# A nanobody against a Gilliamella DUF7336 protein

One valine, on a strand of the target, lay where the CDR1 and CDR3 loops of our starting nanobody met. That target was a DUF7336 domain-containing protein from Gilliamella, possibly just one domain of it. Every structure and binding outcome here came from a prediction model, and none was measured.

Target: MQKIYYLYHVRYEDTDDEDVKVIGIYSSRKQAKLAIERMKKKPGFIDFPDDFQIIQDVINREGWLEGFVTC

Starting nanobody: QVQLVESGGGSAQPGGSLRLSCAVSGSFIPHSAMGWFRQAPGKQRELVARIIALSNITNYADSVKGRFTISRDNGWNTVYLQSNSLKPEDSAVYYCNVEIKYYDAPGPQDYWGQGTQVTVSS

Computed backbone of the complex, before any changes:
Amino acid sequence: MQKIYYLYHVRYEDTDDEDVKVIGIYSSRKQAKLAIERMKKKPGFIDFPDDFQIIQDVINREGWLEGFVTC
Amino acid sequence: QVQLVESGGGSAQPGGSLRLSCAVSGSFIPHSAMGWFRQAPGKQRELVARIIALSNITNYADSVKGRFTISRDNGWNTVYLQSNSLKPEDSAVYYCNVEIKYYDAPGPQDYWGQGTQVTVSS
């Protein structure tokens, strides 16, 4: 299965005002981390540099349950 | 493209219940929230319930608090609205929604289903 990495910025986490912004989709965790370094210098993010989250996901999940057996 | 298909609508008596489902299919797109809106004839579409990505914090319209419950499966393939203690004023077309707030966009991007009718007899 091919892995992809979503980058989010989340303000007011765990409150009714929680704001989840999508930054981008990246091919590796390293690329997502490099994106954080670029983004935390931008207006709107420079004051909240620790609010980024990387979420790993899998694309093309067709047959996922039957094709889970590996190695 | 993302496809949203609602089901579970229909007729109910006052005090009854319906469970709405929204199947999300197509290529996965990261999202900020998913939810349900409704529109009655001659009225504007209004938020009913919303569940925020990552944390699963929920928001409800005041008119449905304590009666409706939004939930989702672990893969975000299905979003549910459990609608209890139904009232005639709940009659509307219910729409499933996916909201995406891109950091560089002027506003949220929304994807909508075709809607499912809920009718509560008077």

Residues are numbered sequentially along each chain, without an antibody scheme. The valine was the target's V22. CDR3 ran along its strand, CDR1 covered the target's Y6 and Y8, and CDR2 faced an acidic loop around its E18. Each trial made substitutions in the baseline, the best nanobody so far.

## Trial 1: S55G and K101Q

With S55G and K101Q, computed binding went far down. In CDR2, S55 had hydrogen-bonded to target E18, while in CDR3, K101 had formed a salt bridge with target D19. Both interactions needed side-chain groups that were now gone, so either loss could explain why no reliable pose emerged.

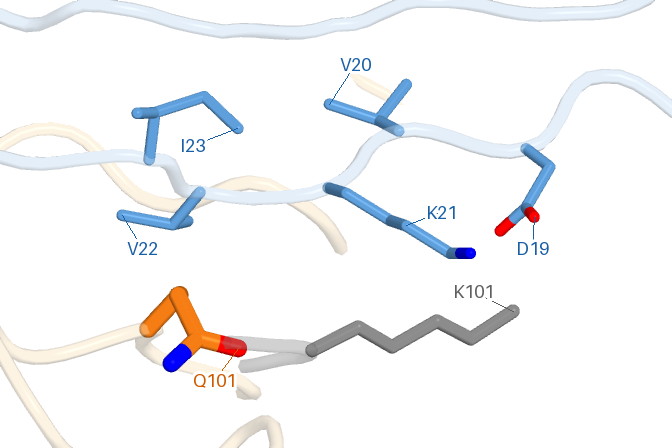
K101Q laid onto the baseline pose by target D19 and K21, with the old side chain gray, the new one orange and target residues blue. Dashes in these pictures mark polar contacts in a single prediction; the text follows the consensus of the predictions, so the two can differ.

## Trial 2: I100L and Y102F

I100L with Y102F was predicted to bind worse. Both CDR3 residues had packed against target V22. The replacements could still offer nonpolar contact, yet the placement became uncertain, and this pair alone could not show why.

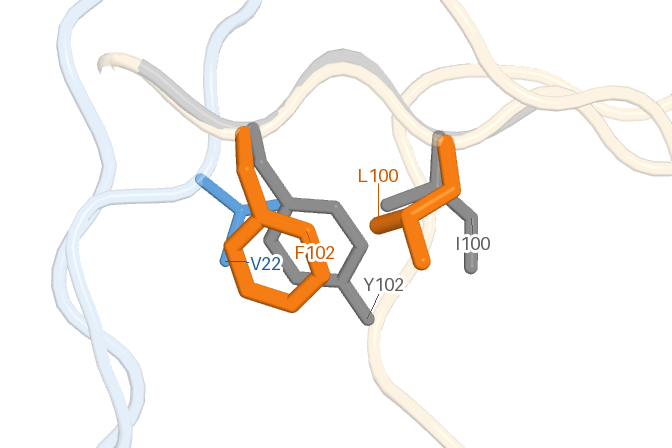
I100L and Y102F beside target V22.

## Trial 3: F28P and S55K

F28P and S55K left computed binding about level, and the baseline stayed. In CDR1, position 28 traded target Y6 for I4 and I59. The lysine exchanged serine's hydrogen bond for a salt bridge with target E13, so new contacts may have offset old ones.

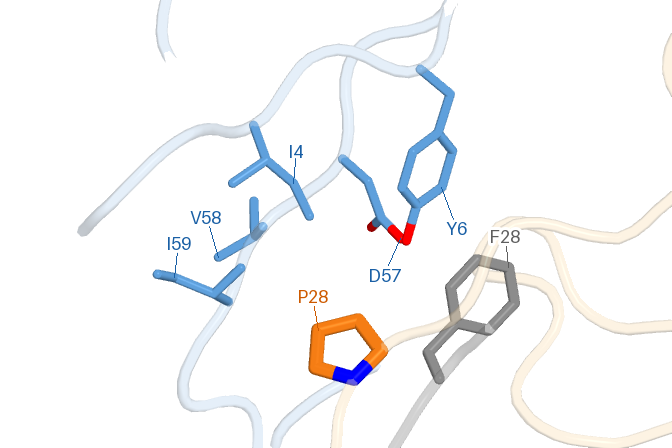
F28P near target I4, Y6 and I59.

## Trial 4: Y103Q

Y103Q was predicted to diminish binding sharply, leaving no dependable pose. This CDR3 tyrosine had made a backbone hydrogen bond with target V22 and rested against I23, F45 and the helix residue M39. A polar, flexible glutamine probably covered that hydrophobic patch poorly.

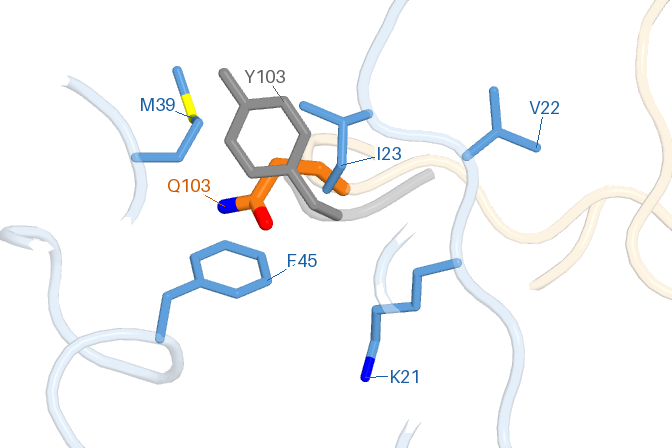
Y103Q by target I23, M39 and F45.

## Trial 5: S55L

The S55L variant was predicted to bind far worse and could not be placed with confidence. Leucine's side chain cannot replace serine's hydrogen bond to target E18. Since lysine had been tolerated alongside F28P, missing polarity seemed a likelier cause than size.

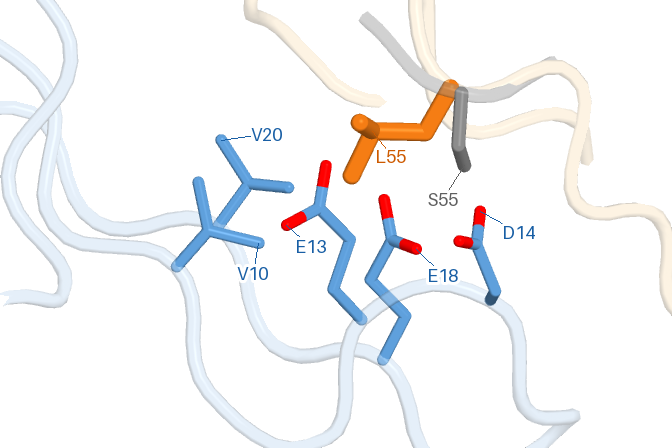
S55L laid onto the baseline pose near target D14 and E18.

## Trial 6: S32E and Y103I

Computed binding fell steeply with S32E and Y103I. S32, in CDR1, had hydrogen-bonded to the backbone of target V20. Glutamate brought charge and bulk there, while isoleucine removed the ring lying on target M39 and F45. Either might have unsettled the pose.

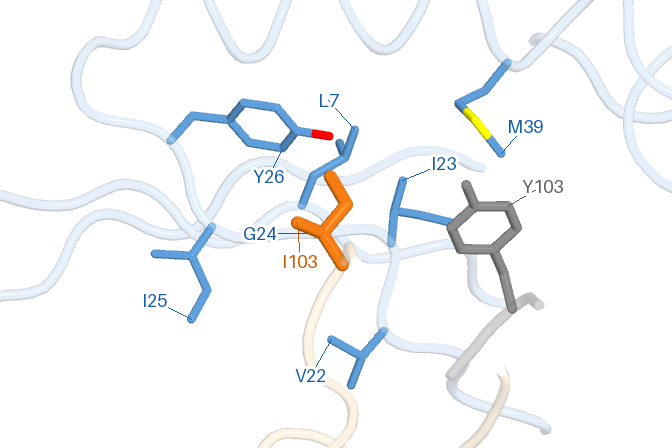
Y103I laid onto the baseline pose near target I23 and M39.

## Trial 7: Y102F

Y102F alone made no real difference to computed binding and was not kept. Phenylalanine packed on target V22 as tyrosine had, so the hydroxyl looked dispensable. That pointed to I100L, or the combination, as the trouble in trial 2.

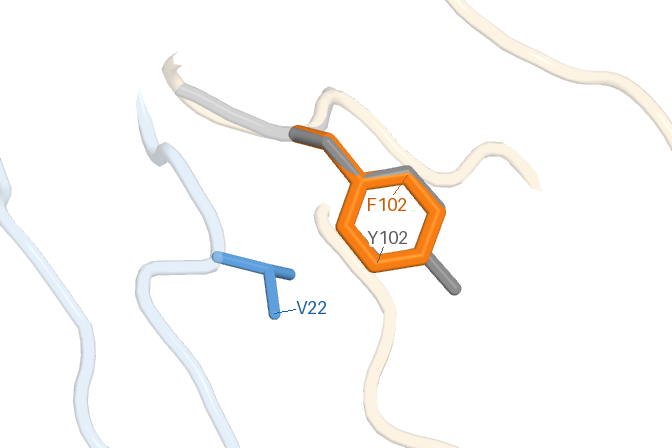
Y102F beside target V22.

## Trial 8: L54I and I57G

Together, L54I and I57G were predicted to bind about as well as the baseline, which remained. The pose shifted, and position 54 kept target Y8 while exchanging I55 for V10 and V20. Glycine lost the binder's I57 contacts with target D14, T15 and E18. These CDR2 changes may have cancelled out.

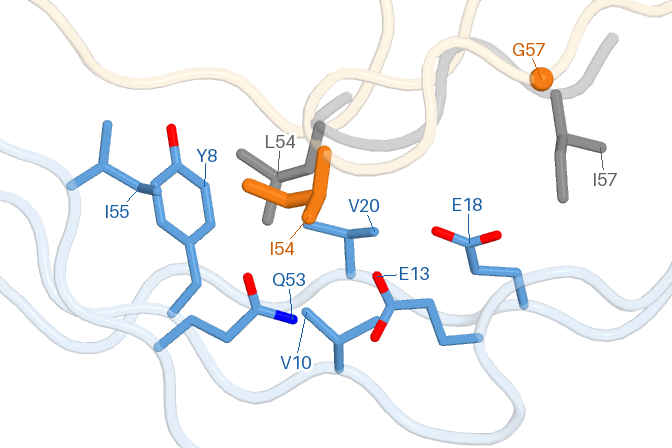
L54I and I57G with target Y8, V10, E18 and V20.

## Trial 9: F28S and L54A

F28S with L54A was predicted to diminish binding greatly, and no convincing pose remained. F28 had rested on target Y6, and L54 on target Y8 and I55. Shrinking both presumably removed too much hydrophobic surface, though their shares could not be separated.

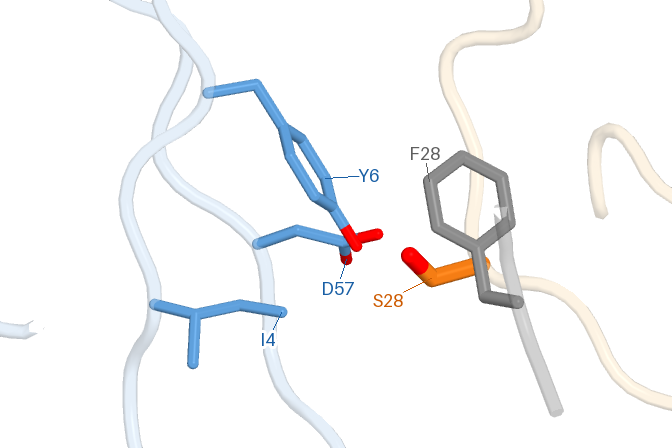
F28S laid onto the baseline pose near target Y6.

## Trial 10: F28E

F28E sent computed binding far down, with no trustworthy placement. A carboxylate replaced the ring that had touched target Y6. Given proline's earlier tolerance alongside S55K, the position may have needed nonpolar character more than an aromatic ring.

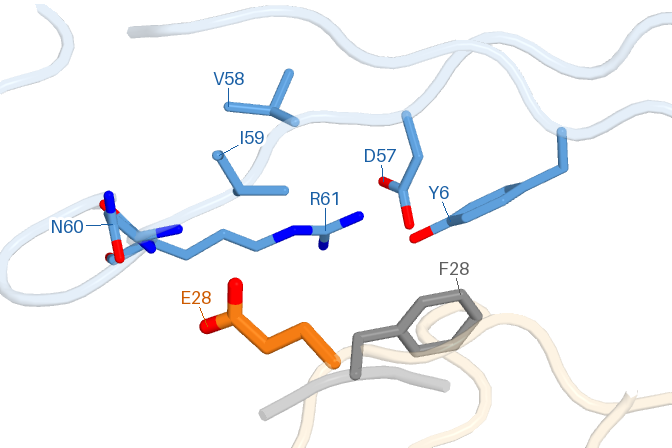
F28E laid onto the baseline pose near target Y6 and D57.

## Trial 11: S32R and Y102L

S32R plus Y102L was predicted to bind worse, and its pose was uncertain. Arginine may have crowded the spot where serine met the backbone of target V20, or leucine may have fitted target V22 less well than a ring.

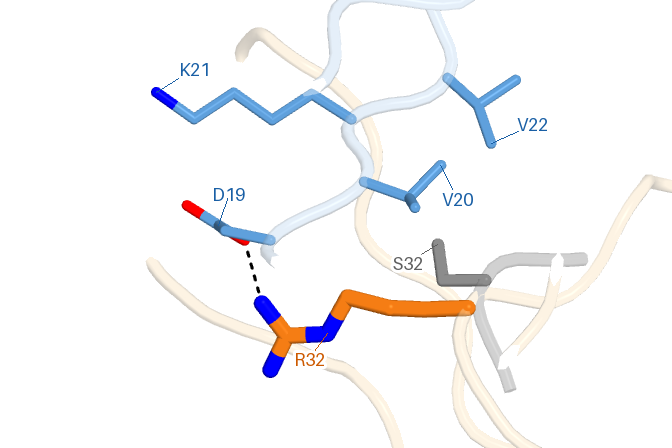
S32R beside target D19, V20 and V22.

## Trial 12: P30W and A53W

Computed binding dropped a long way with P30W and A53W. In CDR1, P30 had nestled among target Y6, Y8, V22 and I25, while A53 in CDR2 had only grazed target E18 and V20. No credible pose emerged, perhaps because there was no room for the tryptophans.

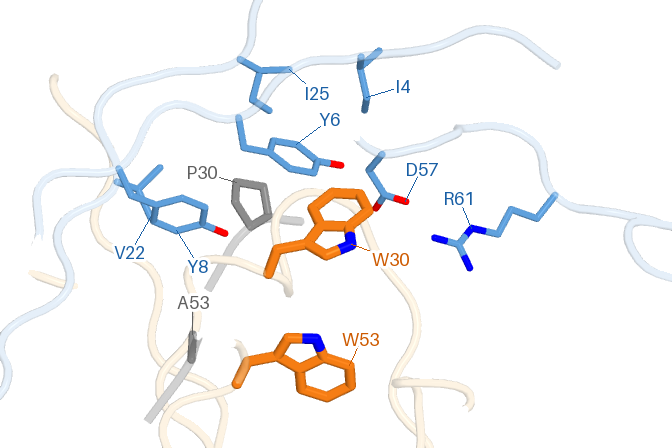
P30W and A53W laid onto the baseline pose, with target Y6, Y8 and V22.

## Trial 13: P30V and N59Q

P30V with N59Q was predicted to bind much worse, without a reliable pose. N59, in CDR2, had only brushed target D16. Losing the well-packed, rigid proline therefore seemed the likelier cause, although it was never tested alone.

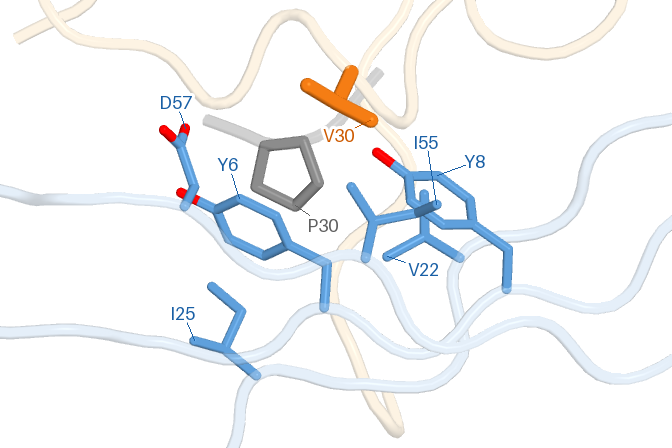
P30V laid onto the baseline pose among target Y6, Y8, V22 and I25.

## Trial 14: L54I

L54I alone was predicted to boost binding and became the baseline. Isoleucine again kept target Y8 and swapped I55 for V10 and V20. Next door, the binder's S55 gained hydrogen bonds to target D14 and, through its backbone, E18. Branching nearer the backbone may have seated CDR2 better, and I57G had probably masked that benefit in trial 8.

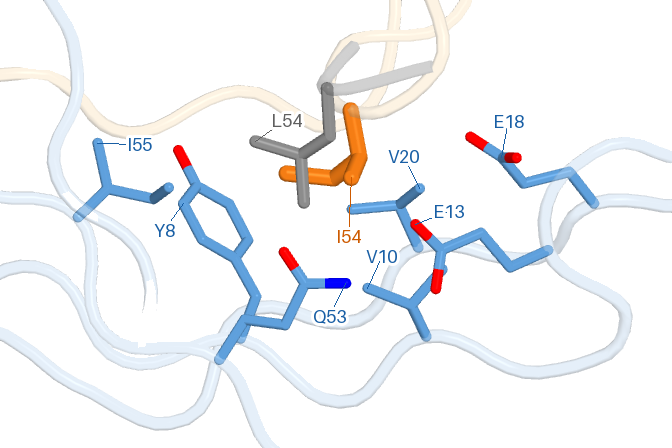
L54I among target Y8, V10 and V20.

## Trial 15: S27G and H31N

With S27G and H31N in CDR1, computed binding went far down and the pose became uncertain. S27 had made no lasting contact, and H31 had bonded to target Y8 through its backbone, which asparagine retains. The contacts did not explain this result.

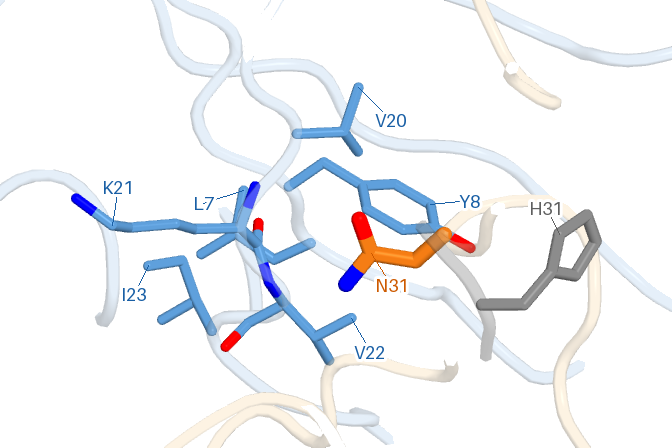
H31N laid onto the baseline pose near target Y8.

## Trial 16: S55F

S55F was predicted to bind far worse, with no dependable pose. By now, serine was hydrogen-bonding to both D14 and E18 of the target. Like leucine, phenylalanine offered those carboxylates no side-chain donor, which probably accounted for the drop.

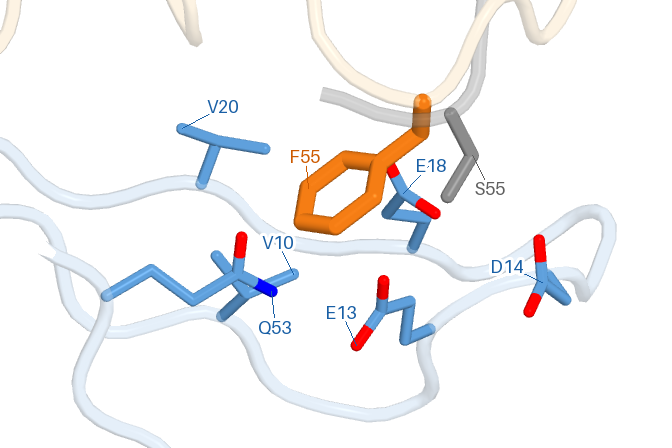
S55F laid onto the baseline pose near target D14 and E18.

## Trial 17: Y103F

Computed binding held steady with Y103F, which was not carried forward. Phenylalanine preserved the backbone bond to target V22 and the packing on I23, M39 and F45. Set against the glutamine result, this suggested that the ring mattered and the hydroxyl did not.

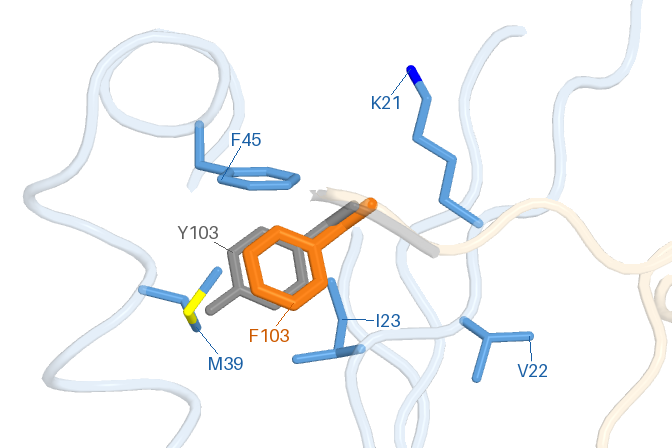
Y103F by target I23, M39 and F45.

## Trial 18: I52T and A105S

I52T and A105S were predicted to boost binding greatly, and both entered the baseline. In CDR2, threonine packed on target E18 as isoleucine had, perhaps suiting that acidic loop better. Position 105, in CDR3, had no steady contact before or after.

Meanwhile, CDR1 rearranged. Its I29 gained target V22 and I25, and H31 gained a side-chain hydrogen bond to target Y8. F28 left target I4 and I59, which it had touched in the preceding baseline, and P30 left target Y8. Neither substitution could take sole credit.

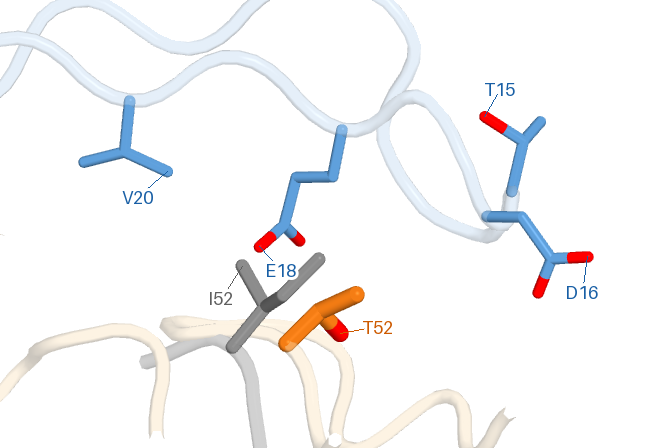
I52T near target D16 and E18.

## Trial 19: I29A and I54P

I29A with I54P was predicted to bind far worse, and no reliable pose survived. Alanine trimmed the side chain lying on target V22 and I25. Proline lacks the backbone NH with which I54 had apparently been bonding to target E18. Either loss could have sufficed.

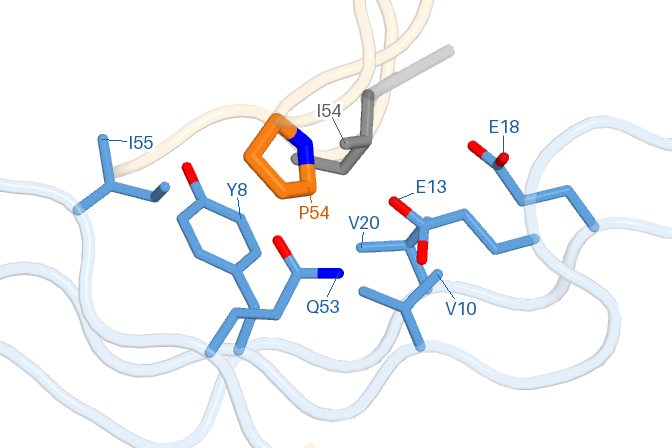
I54P laid onto the baseline pose near target E18 and V20.

## What the predictions favored

The best design came from trial 18 and carried I52T, L54I and A105S. It was predicted to bind far better than the start, with moderate confidence in its interface.

Final nanobody: QVQLVESGGGSAQPGGSLRLSCAVSGSFIPHSAMGWFRQAPGKQRELVARITAISNITNYADSVKGRFTISRDNGWNTVYLQSNSLKPEDSAVYYCNVEIKYYDSPGPQDYWGQGTQVTVSS

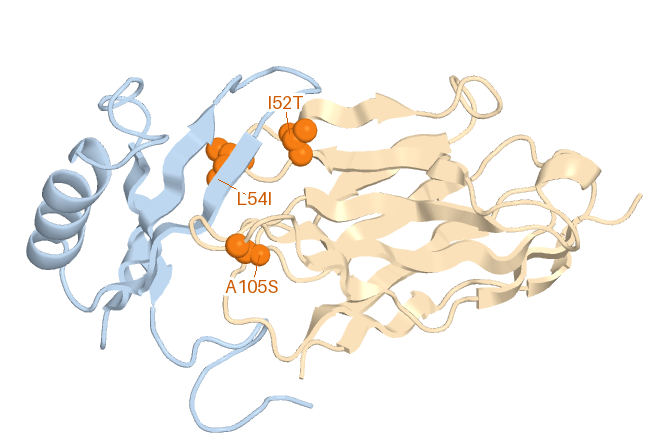
The final complex, with the target pale blue, the binder pale orange and side chains that differ from the start as orange spheres.

Along the target's V22 strand, the predictions favored CDR3 backbone pairing and an aromatic residue at 103 over target I23, M39 and F45. Tyrosine or phenylalanine served at both 102 and 103. The design also kept K101 opposite target D19, and I29, P30 and H31 across target V22, I25, Y6 and Y8, though these were only changed in pairs.

At the target's acidic loop, they favored isoleucine at 54, a hydrogen-bond donor such as serine at 55, and probably isoleucine retained at 57. Threonine at 52 was supported only together with S105. The clearest things to avoid were hydrophobic side chains at 55, glutamine at 103 and glutamate at 28.